# Side-chain swaps in an antibody Fv against a nitrate reductase domain

The target is the FAD-binding domain of Pichia angusta nitrate reductase [NADPH]: RKWHKITLAEKEVISSDSRIFKFDLEHSEQLSGLPTGKHLFLRLKDSSGKYVMRAYTPKSSNSLRGRLEILIKVYFPNREYPNGGIMTNLIENLQVGNQIEVKGPVGEFEYV

The starting Fv is: VH: QVQLVQSGAEVKKPGASVKVSCKASGYTFTDYYINWMRQAPGQGLEWMGWIDPDDDVTTYADKFQGRVTFTLDTSISTAYMELSRLRSDDTAVYYCARFHEAKEALDYWGQGTLVTVSS VL: DVVMTQSPLSLPVTLGQPASISCRSSQSLIDGMGKSLLHWYLQKPGQSPQLLIYLASNRASGVPDRFSGSGSGTDFTLKISRVEAEDVGVYYCMQNLETPATFGQGTKLEIK

Co-folded model of the target and the binder:
Amino acid sequence: RKWHKITLAEKEVISSDSRIFKFDLEHSEQLSGLPTGKHLFLRLKDSSGKYVMRAYTPKSSNSLRGRLEILIKVYFPNREYPNGGIMTNLIENLQVGNQIEVKGPVGEFEYV
Amino acid sequence: QVQLVQSGAEVKKPGASVKVSCKASGYTFTDYYINWMRQAPGQGLEWMGWIDPDDDVTTYADKFQGRVTFTLDTSISTAYMELSRLRSDDTAVYYCARFHEAKEALDYWGQGTLVTVSS
Amino acid sequence: DVVMTQSPLSLPVTLGQPASISCRSSQSLIDGMGKSLLHWYLQKPGQSPQLLIYLASNRASGVPDRFSGSGSGTDFTLKISRVEAEDVGVYYCMQNLETPATFGQGTKLEIK
């Protein structure tokens, strides 16, 4: 399994803290034909240039046609947790056209 | 059988460098991140960073940035950690461990390598 | 950095009795998918750490069912329903949601 570039195409706001992030796949092998419930890893760099990586489960119905959609709850900074969720805030700050990397799916885990 | 086998104990003087090896077997080496930790005598565990064997991307904990280097030789399924400008407080057992993507945890650890730094 | 605080640090237990270890994080360990990135390790005397519990509550392969993990967010508990002699060692909780990954101070379990 290798890291692939994906490009943010759309961010759909669902609620104050929930978004569907819609990514275009760089190359034709679509993740959309794979069994739903499998995990993908996303990685991006933080402000210091260090990679942050987390597992995400894509939405099943909207992976078709070379697009990857992920429902994410963003953990914003607050008084008790001034940094919030580092990964989810990095993703929230992406602009349309920005690229991140994806790896997967991780298939062996979910059959157990 | 998944195994991580580390190189033997080392004794170093302050200012020297040490390079610890971690040879993996029983799985596809390039599919799993290798993490490095250390444990000073009688103390807890400290994470040093990780390397992706697939593309050599690394992250180092800030405390070690500039002194530690992770490298690989994928032809022999081996990861290396080199720590430079050693101090007496670098005396510790150093561990490699495999990151399992589905568990999101370190599921197999090497046996540890004692590095002693003394003048 | 996320601070992981274990209690107790020393846990003498009578053979066959239950044991409980607490772990608290300085911030929430819940990721964007609702998982708590909190893991438990046992380091037996003279050995390297071994994974006991991953993602707060899942037993690793080969771990007896007398071990259980619970909790979410910031407060986590490892329980041993009946302590056996082979359970002696130091127990660590670990988070890897935020970089750097961090461990608790350890809880030394001993048989009285």

The site spans target strands carrying Phe41, Arg43, Tyr51, Met53 to Tyr56 and Lys103, a short helix from Ile86 to Thr88, and loops bearing Tyr75 and Tyr81. Binder residues are labelled heavy-chain or light-chain, and numbering is sequential along each chain, not by an antibody scheme. All structures here are modelled, so every effect on binding is a prediction, not a measurement. Each candidate is built on the incumbent, the best design so far.

## Light-chain Glu98 to Gln

Light-chain Glu98, in CDR-L3, rests against target Ile86. With Gln there, predicted affinity holds about steady, and the starting design remains the incumbent. The candidate cannot be placed reliably, so its contacts offer no explanation.

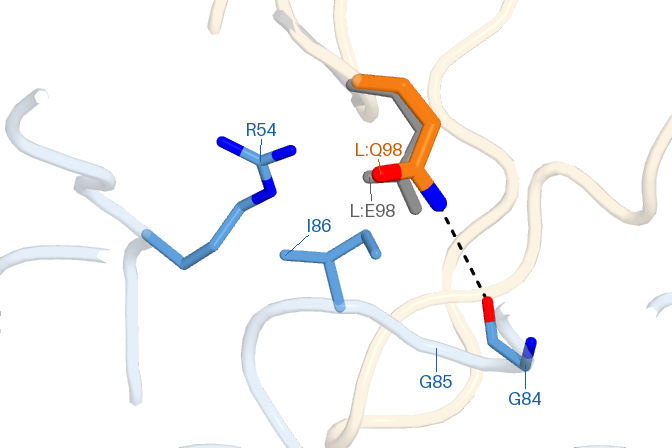
Light-chain Glu98 to Gln, with the old side chain gray, the new one orange, and target residues including Arg54 and Ile86 blue. Throughout, dashed lines are the polar contacts of just the one model drawn; the text counts only contacts that most of the models share.

## Heavy-chain Ala102 to Asp and Glu104 to Met; light-chain Gly32 to Asn

Heavy-chain Ala102 has no stable partner, heavy-chain Glu104 grazes target Ala55, and light-chain Gly32 shares a backbone hydrogen bond with target Lys73. Swapping in Asp, Met and Asn, respectively, leaves predicted affinity about level, and the incumbent stays. The pose is too uncertain to interpret.

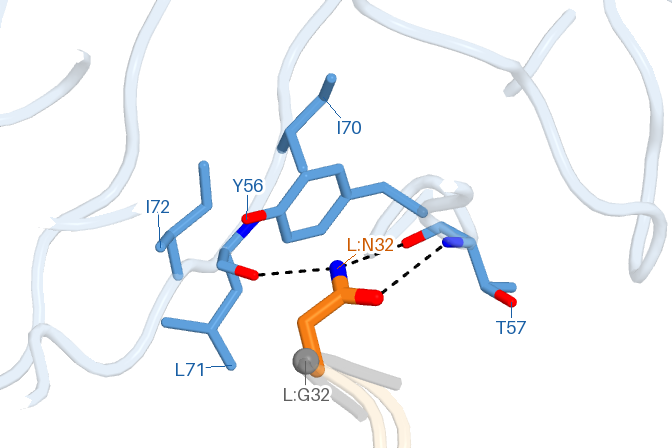
Light-chain Gly32 to Asn near target Tyr56, Thr57 and Leu71, with the old binder overlaid on the new pose.

## Light-chain Gly34 to Asp

Light-chain Gly34, in CDR-L1, makes no lasting target contact. Predicted affinity rises with Asp, and this candidate becomes the incumbent.

The new side chain lies against target Tyr75 and hydrogen-bonds to it, a likely source of the gain, since a carboxylate pairs well with a tyrosine hydroxyl. Elsewhere, heavy-chain Glu104 gains a hydrogen bond to the target Ala55 backbone, while light-chain Gly32 loses its backbone bond.

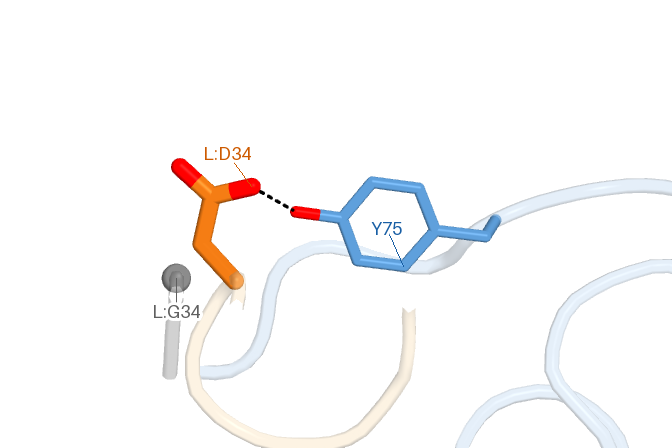
Light-chain Gly34 to Asp beside target Tyr75.

## Heavy-chain His100 to Tyr and Tyr108 to Arg; light-chain Thr99 to Met

Heavy-chain His100 brushes target Glu108 and Glu110, heavy-chain Tyr108 has no regular partner, and light-chain Thr99 just reaches target Lys50. When they become Tyr, Arg and Met, predicted affinity falls, so the swaps are dropped.

The Tyr hydrogen-bonds to the backbone of target Phe109 and Glu110, the Arg forms a salt bridge with Glu110, and the Met meets target Val52. Losses elsewhere may outweigh these gains: heavy-chain Trp50 leaves target Met53, and heavy-chain Asp52 loses its salt bridge to target Arg43.

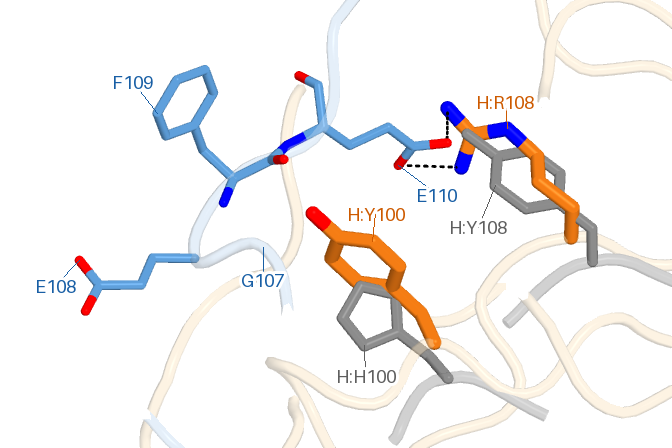
Heavy-chain His100 to Tyr and Tyr108 to Arg, with target Gly107 through Glu110.

## Heavy-chain Tyr33 to Met and Arg98 to Lys; light-chain Ile30 to Leu

Heavy-chain Tyr33 sits against target Trp3 and Met53, and heavy-chain Arg98 pairs with target Glu110. Light-chain Ile30 touches target Tyr75 and bonds through its backbone to Tyr81. Met, Lys and Leu at these positions make little difference to predicted affinity, and the incumbent stands.

The Met keeps target Met53 and the Leu keeps Tyr75, but the Lys has no steady partner. The pose shifts, and new contacts, including heavy-chain Thr59 with target Tyr51, may compensate.

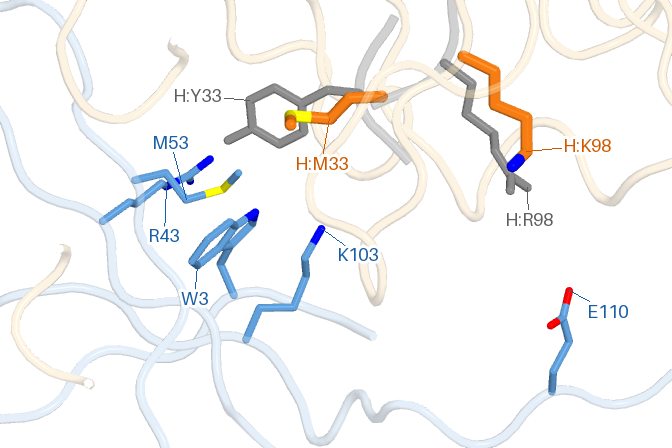
Heavy-chain Tyr33 to Met and Arg98 to Lys, with target Trp3, Met53 and Glu110.

## Heavy-chain Tyr33 to Trp

This swap enlarges the CDR-H1 ring that contacts target Trp3 and Met53. Predicted affinity falls, and Tyr stays.

Trp keeps both partners and adds target Phe41, but the binder moves, breaking the links from heavy-chain Asp52 to target Arg43 and from heavy-chain Glu104 to target Ala55. The bigger ring probably fits only at its neighbours' expense.

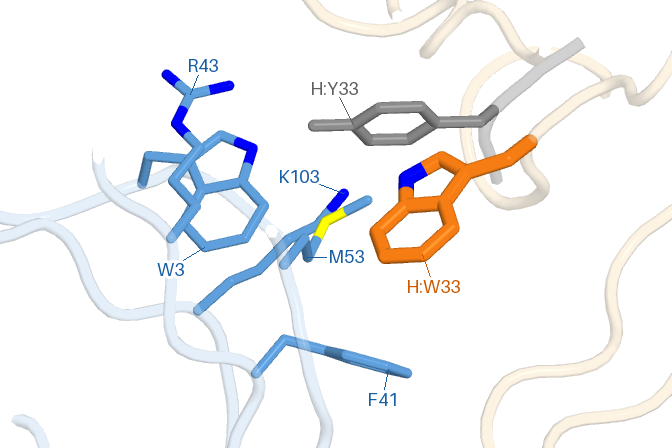
Heavy-chain Tyr33 to Trp among target Trp3, Phe41 and Met53.

## Heavy-chain Trp50 to Ile, Phe99 to Ile and Glu101 to Phe

Heavy-chain Trp50 covers target Tyr51 and Met53, and heavy-chain Phe99 meets target Phe41. Heavy-chain Glu101 lies on target Phe41 and Val106 while pairing with Lys103. The candidate with Ile, Ile and Phe is set aside because predicted affinity falls.

In the shifted pose, neither Ile holds a contact. The new Phe touches target His39, Phe41, Val106 and Gly107 but cannot form a salt bridge. Lost aromatic packing and lost charge pairing could both contribute.

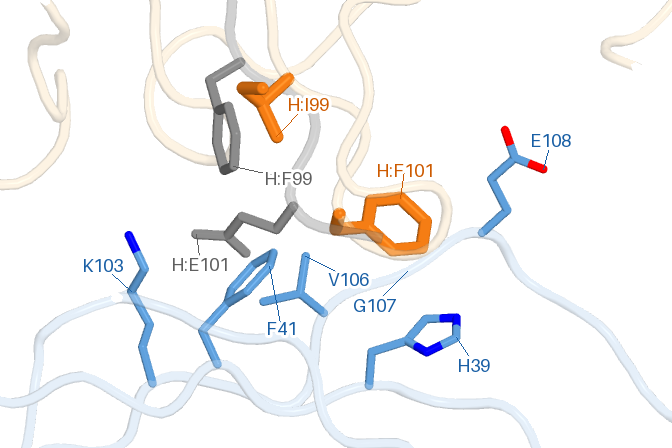
Heavy-chain Glu101 to Phe and Phe99 to Ile, with target His39, Phe41, Lys103 and Val106.

## Light-chain Asp31 to Glu

Light-chain Asp31 forms a salt bridge with target Arg54 and hydrogen-bonds to the backbone of target Ile86, Met87 and Thr88, plus the Thr88 side chain. Lengthening it to Glu makes predicted affinity fall, so Asp is retained.

Glu keeps the backbone bonds and reaches target Tyr56, but loses the salt bridge and the Thr88 side-chain bond. Asp seems to have just the reach to cap the helix and pair with the arginine at once.

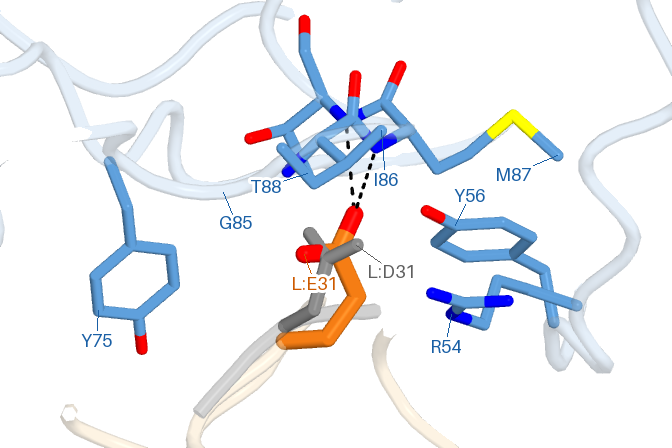
Light-chain Asp31 to Glu, with target Arg54, Tyr56 and Ile86 through Thr88.

## Heavy-chain Tyr33 to Phe and Glu104 to Asp; light-chain Met33 to Asp

Heavy-chain Tyr33 contacts target Trp3 and Met53, heavy-chain Glu104 bonds to the target Ala55 backbone, and light-chain Met33 leans on target Tyr56. With Phe, Asp and Asp in their places, predicted affinity falls and the incumbent is unchanged.

The Phe keeps both partners, and light-chain Asp33 adds a hydrogen bond to the target Thr57 backbone. Heavy-chain Asp104, apparently too short, loses the Ala55 bond. That is a plausible cause, though this candidate does not isolate it.

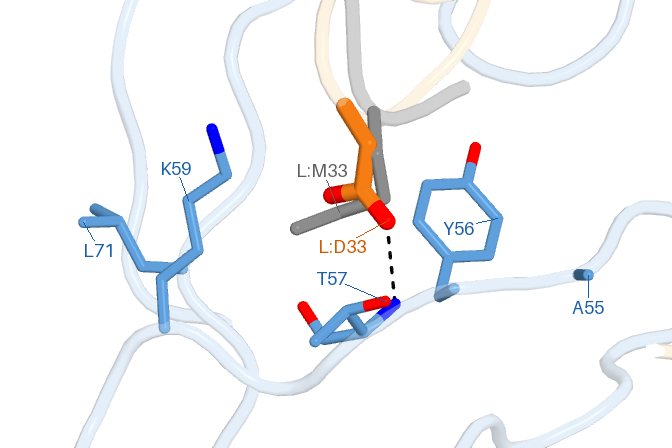
Light-chain Met33 to Asp near target Tyr56, Thr57 and Lys59.

## Light-chain Met33 to Asp, Leu97 to Phe and Glu98 to Gln

Light-chain Met33 touches target Tyr56, the light-chain Leu97 backbone bonds to target Arg54, and light-chain Glu98 touches target Ile86. On swapping to Asp, Phe and Gln, predicted affinity rises, and all three carry forward.

Those contacts survive. The Asp also bonds to the target Thr57 backbone, and the Phe ring settles against target Tyr81 and Ile86. Either addition may help, but the credit cannot be divided among the swaps.

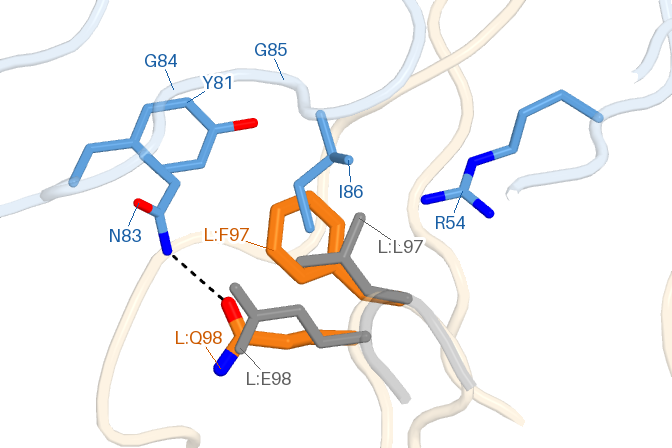
Light-chain Leu97 to Phe and Glu98 to Gln, with target Arg54, Tyr81 and Ile86.

## Light-chain Ile30 to Asn

Light-chain Ile30 flanks target Tyr75, and its backbone bonds to target Tyr81. Predicted affinity hardly moves with Asn, so Ile remains. Asn keeps the Tyr75 contact without the Tyr81 bond, while heavy-chain Asp52 gains a salt bridge to target Lys103. The position appears to tolerate a polar side chain.

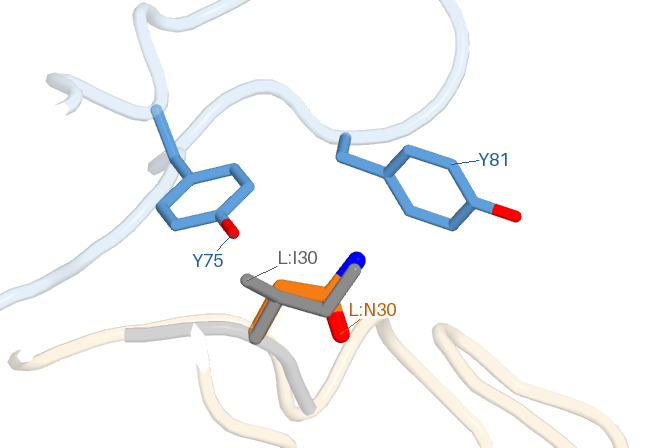
Light-chain Ile30 to Asn beside target Tyr75 and Tyr81.

## Heavy-chain Glu104 to Val

Heavy-chain Glu104, in CDR-H3, lies against target Ala55 and hydrogen-bonds to its backbone. With Val, predicted affinity falls sharply, and the swap is discarded.

Val only skims Ala55, and its side chain cannot accept a hydrogen bond. Together with the earlier Asp variant, this suggests that the position needs both length and a polar tip.

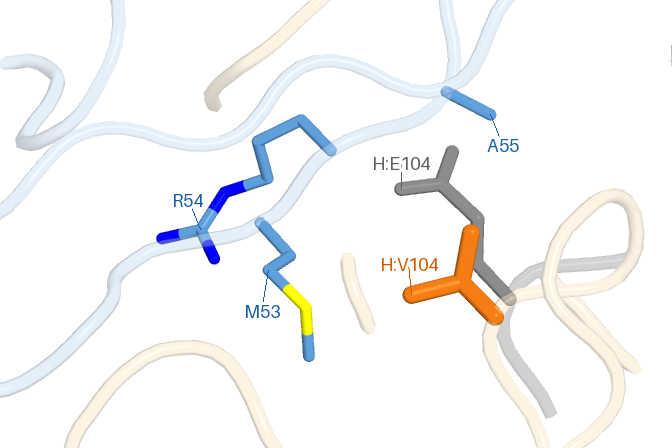
Heavy-chain Glu104 to Val, with target Met53, Arg54 and Ala55.

## Light-chain Asp31 to Met

Met replaces the light-chain carboxylate that engages target Arg54 and the helix backbone. Predicted affinity falls steeply, leaving the incumbent in place.

No dependable pose emerges, but a Met side chain can supply neither the salt bridge nor comparable hydrogen bonds. Given the milder loss with Glu, both charge and length probably matter.

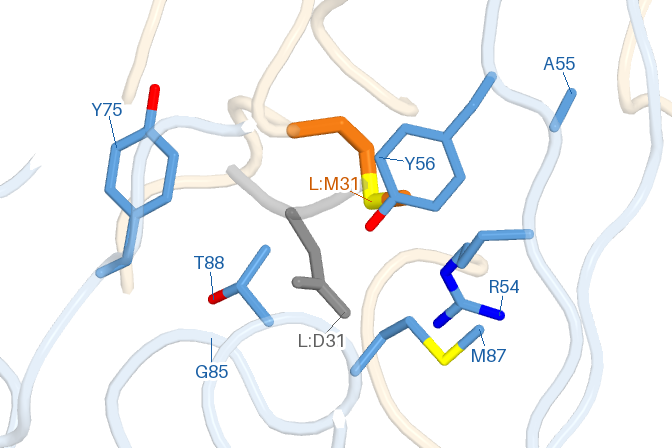
Light-chain Asp31 to Met, with target Arg54, Gly85, Met87 and Thr88.

## Heavy-chain Asp55 to Trp and Ala102 to Val; light-chain Leu37 to Asp

Heavy-chain Asp55 pairs with target Arg43, heavy-chain Ala102 touches target His39, and light-chain Leu37 lies along target Arg54. Trp, Val and Asp bring a large fall in predicted affinity, and none is kept.

The binder's placement is uncertain. Removing a salt bridge and adding charge at a nonpolar contact could each be costly, but the cause is unresolved.

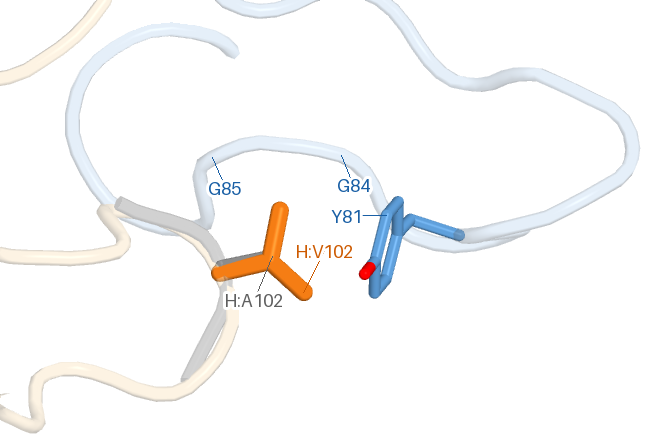
Heavy-chain Ala102 to Val near target Tyr81, Gly84 and Gly85, with the old binder overlaid on the new pose.

## Heavy-chain Tyr33 to Phe

In the incumbent, heavy-chain Tyr33 contacts target Met53. With Phe as the only swap, predicted affinity rises slightly, giving a new incumbent.

The ring now meets target Trp3, Phe41 and Met53. Losing the hydroxyl probably lets it settle into this nonpolar patch without the bulk of Trp. The earlier fall with this Phe may therefore reflect the accompanying swaps.

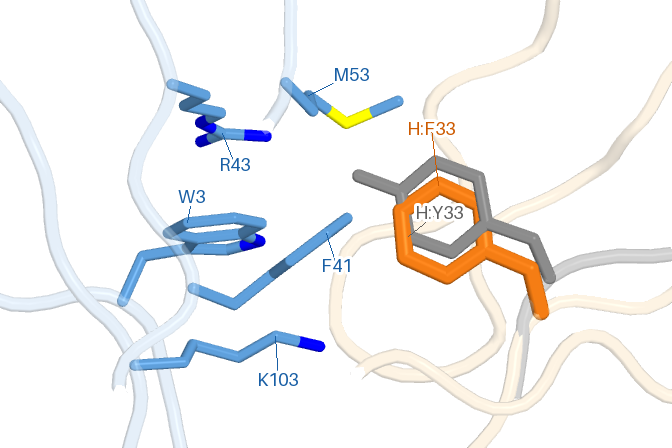
Heavy-chain Tyr33 to Phe among target Trp3, Phe41 and Met53.

## The resulting design and what the target favors

The best design combines heavy-chain Tyr33 to Phe with light-chain Met33 to Asp, Gly34 to Asp, Leu97 to Phe and Glu98 to Gln. Its predicted affinity is far above that of the start, and its modelled interface is moderately confident.

Its sequence is: VH: QVQLVQSGAEVKKPGASVKVSCKASGYTFTDYFINWMRQAPGQGLEWMGWIDPDDDVTTYADKFQGRVTFTLDTSISTAYMELSRLRSDDTAVYYCARFHEAKEALDYWGQGTLVTVSS VL: DVVMTQSPLSLPVTLGQPASISCRSSQSLIDGDDKSLLHWYLQKPGQSPQLLIYLASNRASGVPDRFSGSGSGTDFTLKISRVEAEDVGVYYCMQNFQTPATFGQGTKLEIK

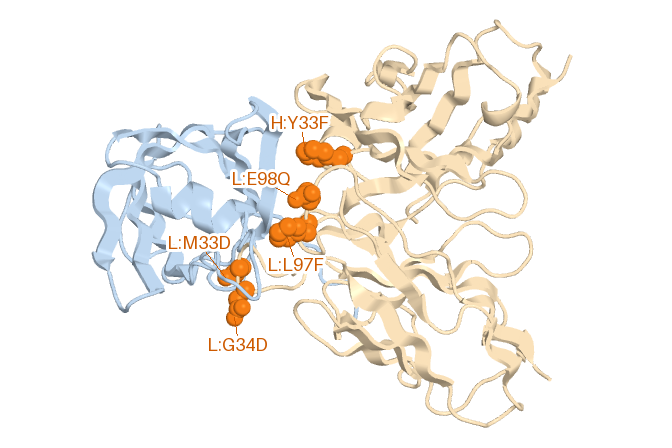
The whole final complex, with the target pale blue, the binder pale orange and the changed side chains as orange spheres.

The predictions favor carboxylates sized to reach the target's backbone: light-chain Asp31 at the helix and Arg54, and heavy-chain Glu104 at Ala55. They also favor light-chain Asp34 beside target Tyr75 and, modestly, heavy-chain Phe33 on the patch around target Met53. Light-chain Asp33, Phe97 and Gln98 are supported as a set.

Combined swaps suggest, less firmly, keeping aromatic heavy-chain Trp50 and Phe99, acidic heavy-chain Asp55 and Glu101, and nonpolar light-chain Leu37. The predictions argue against resizing or neutralizing the acids at light-chain 31 and heavy-chain 104, enlarging the ring at heavy-chain 33, and adding peripheral contacts at the cost of established ones.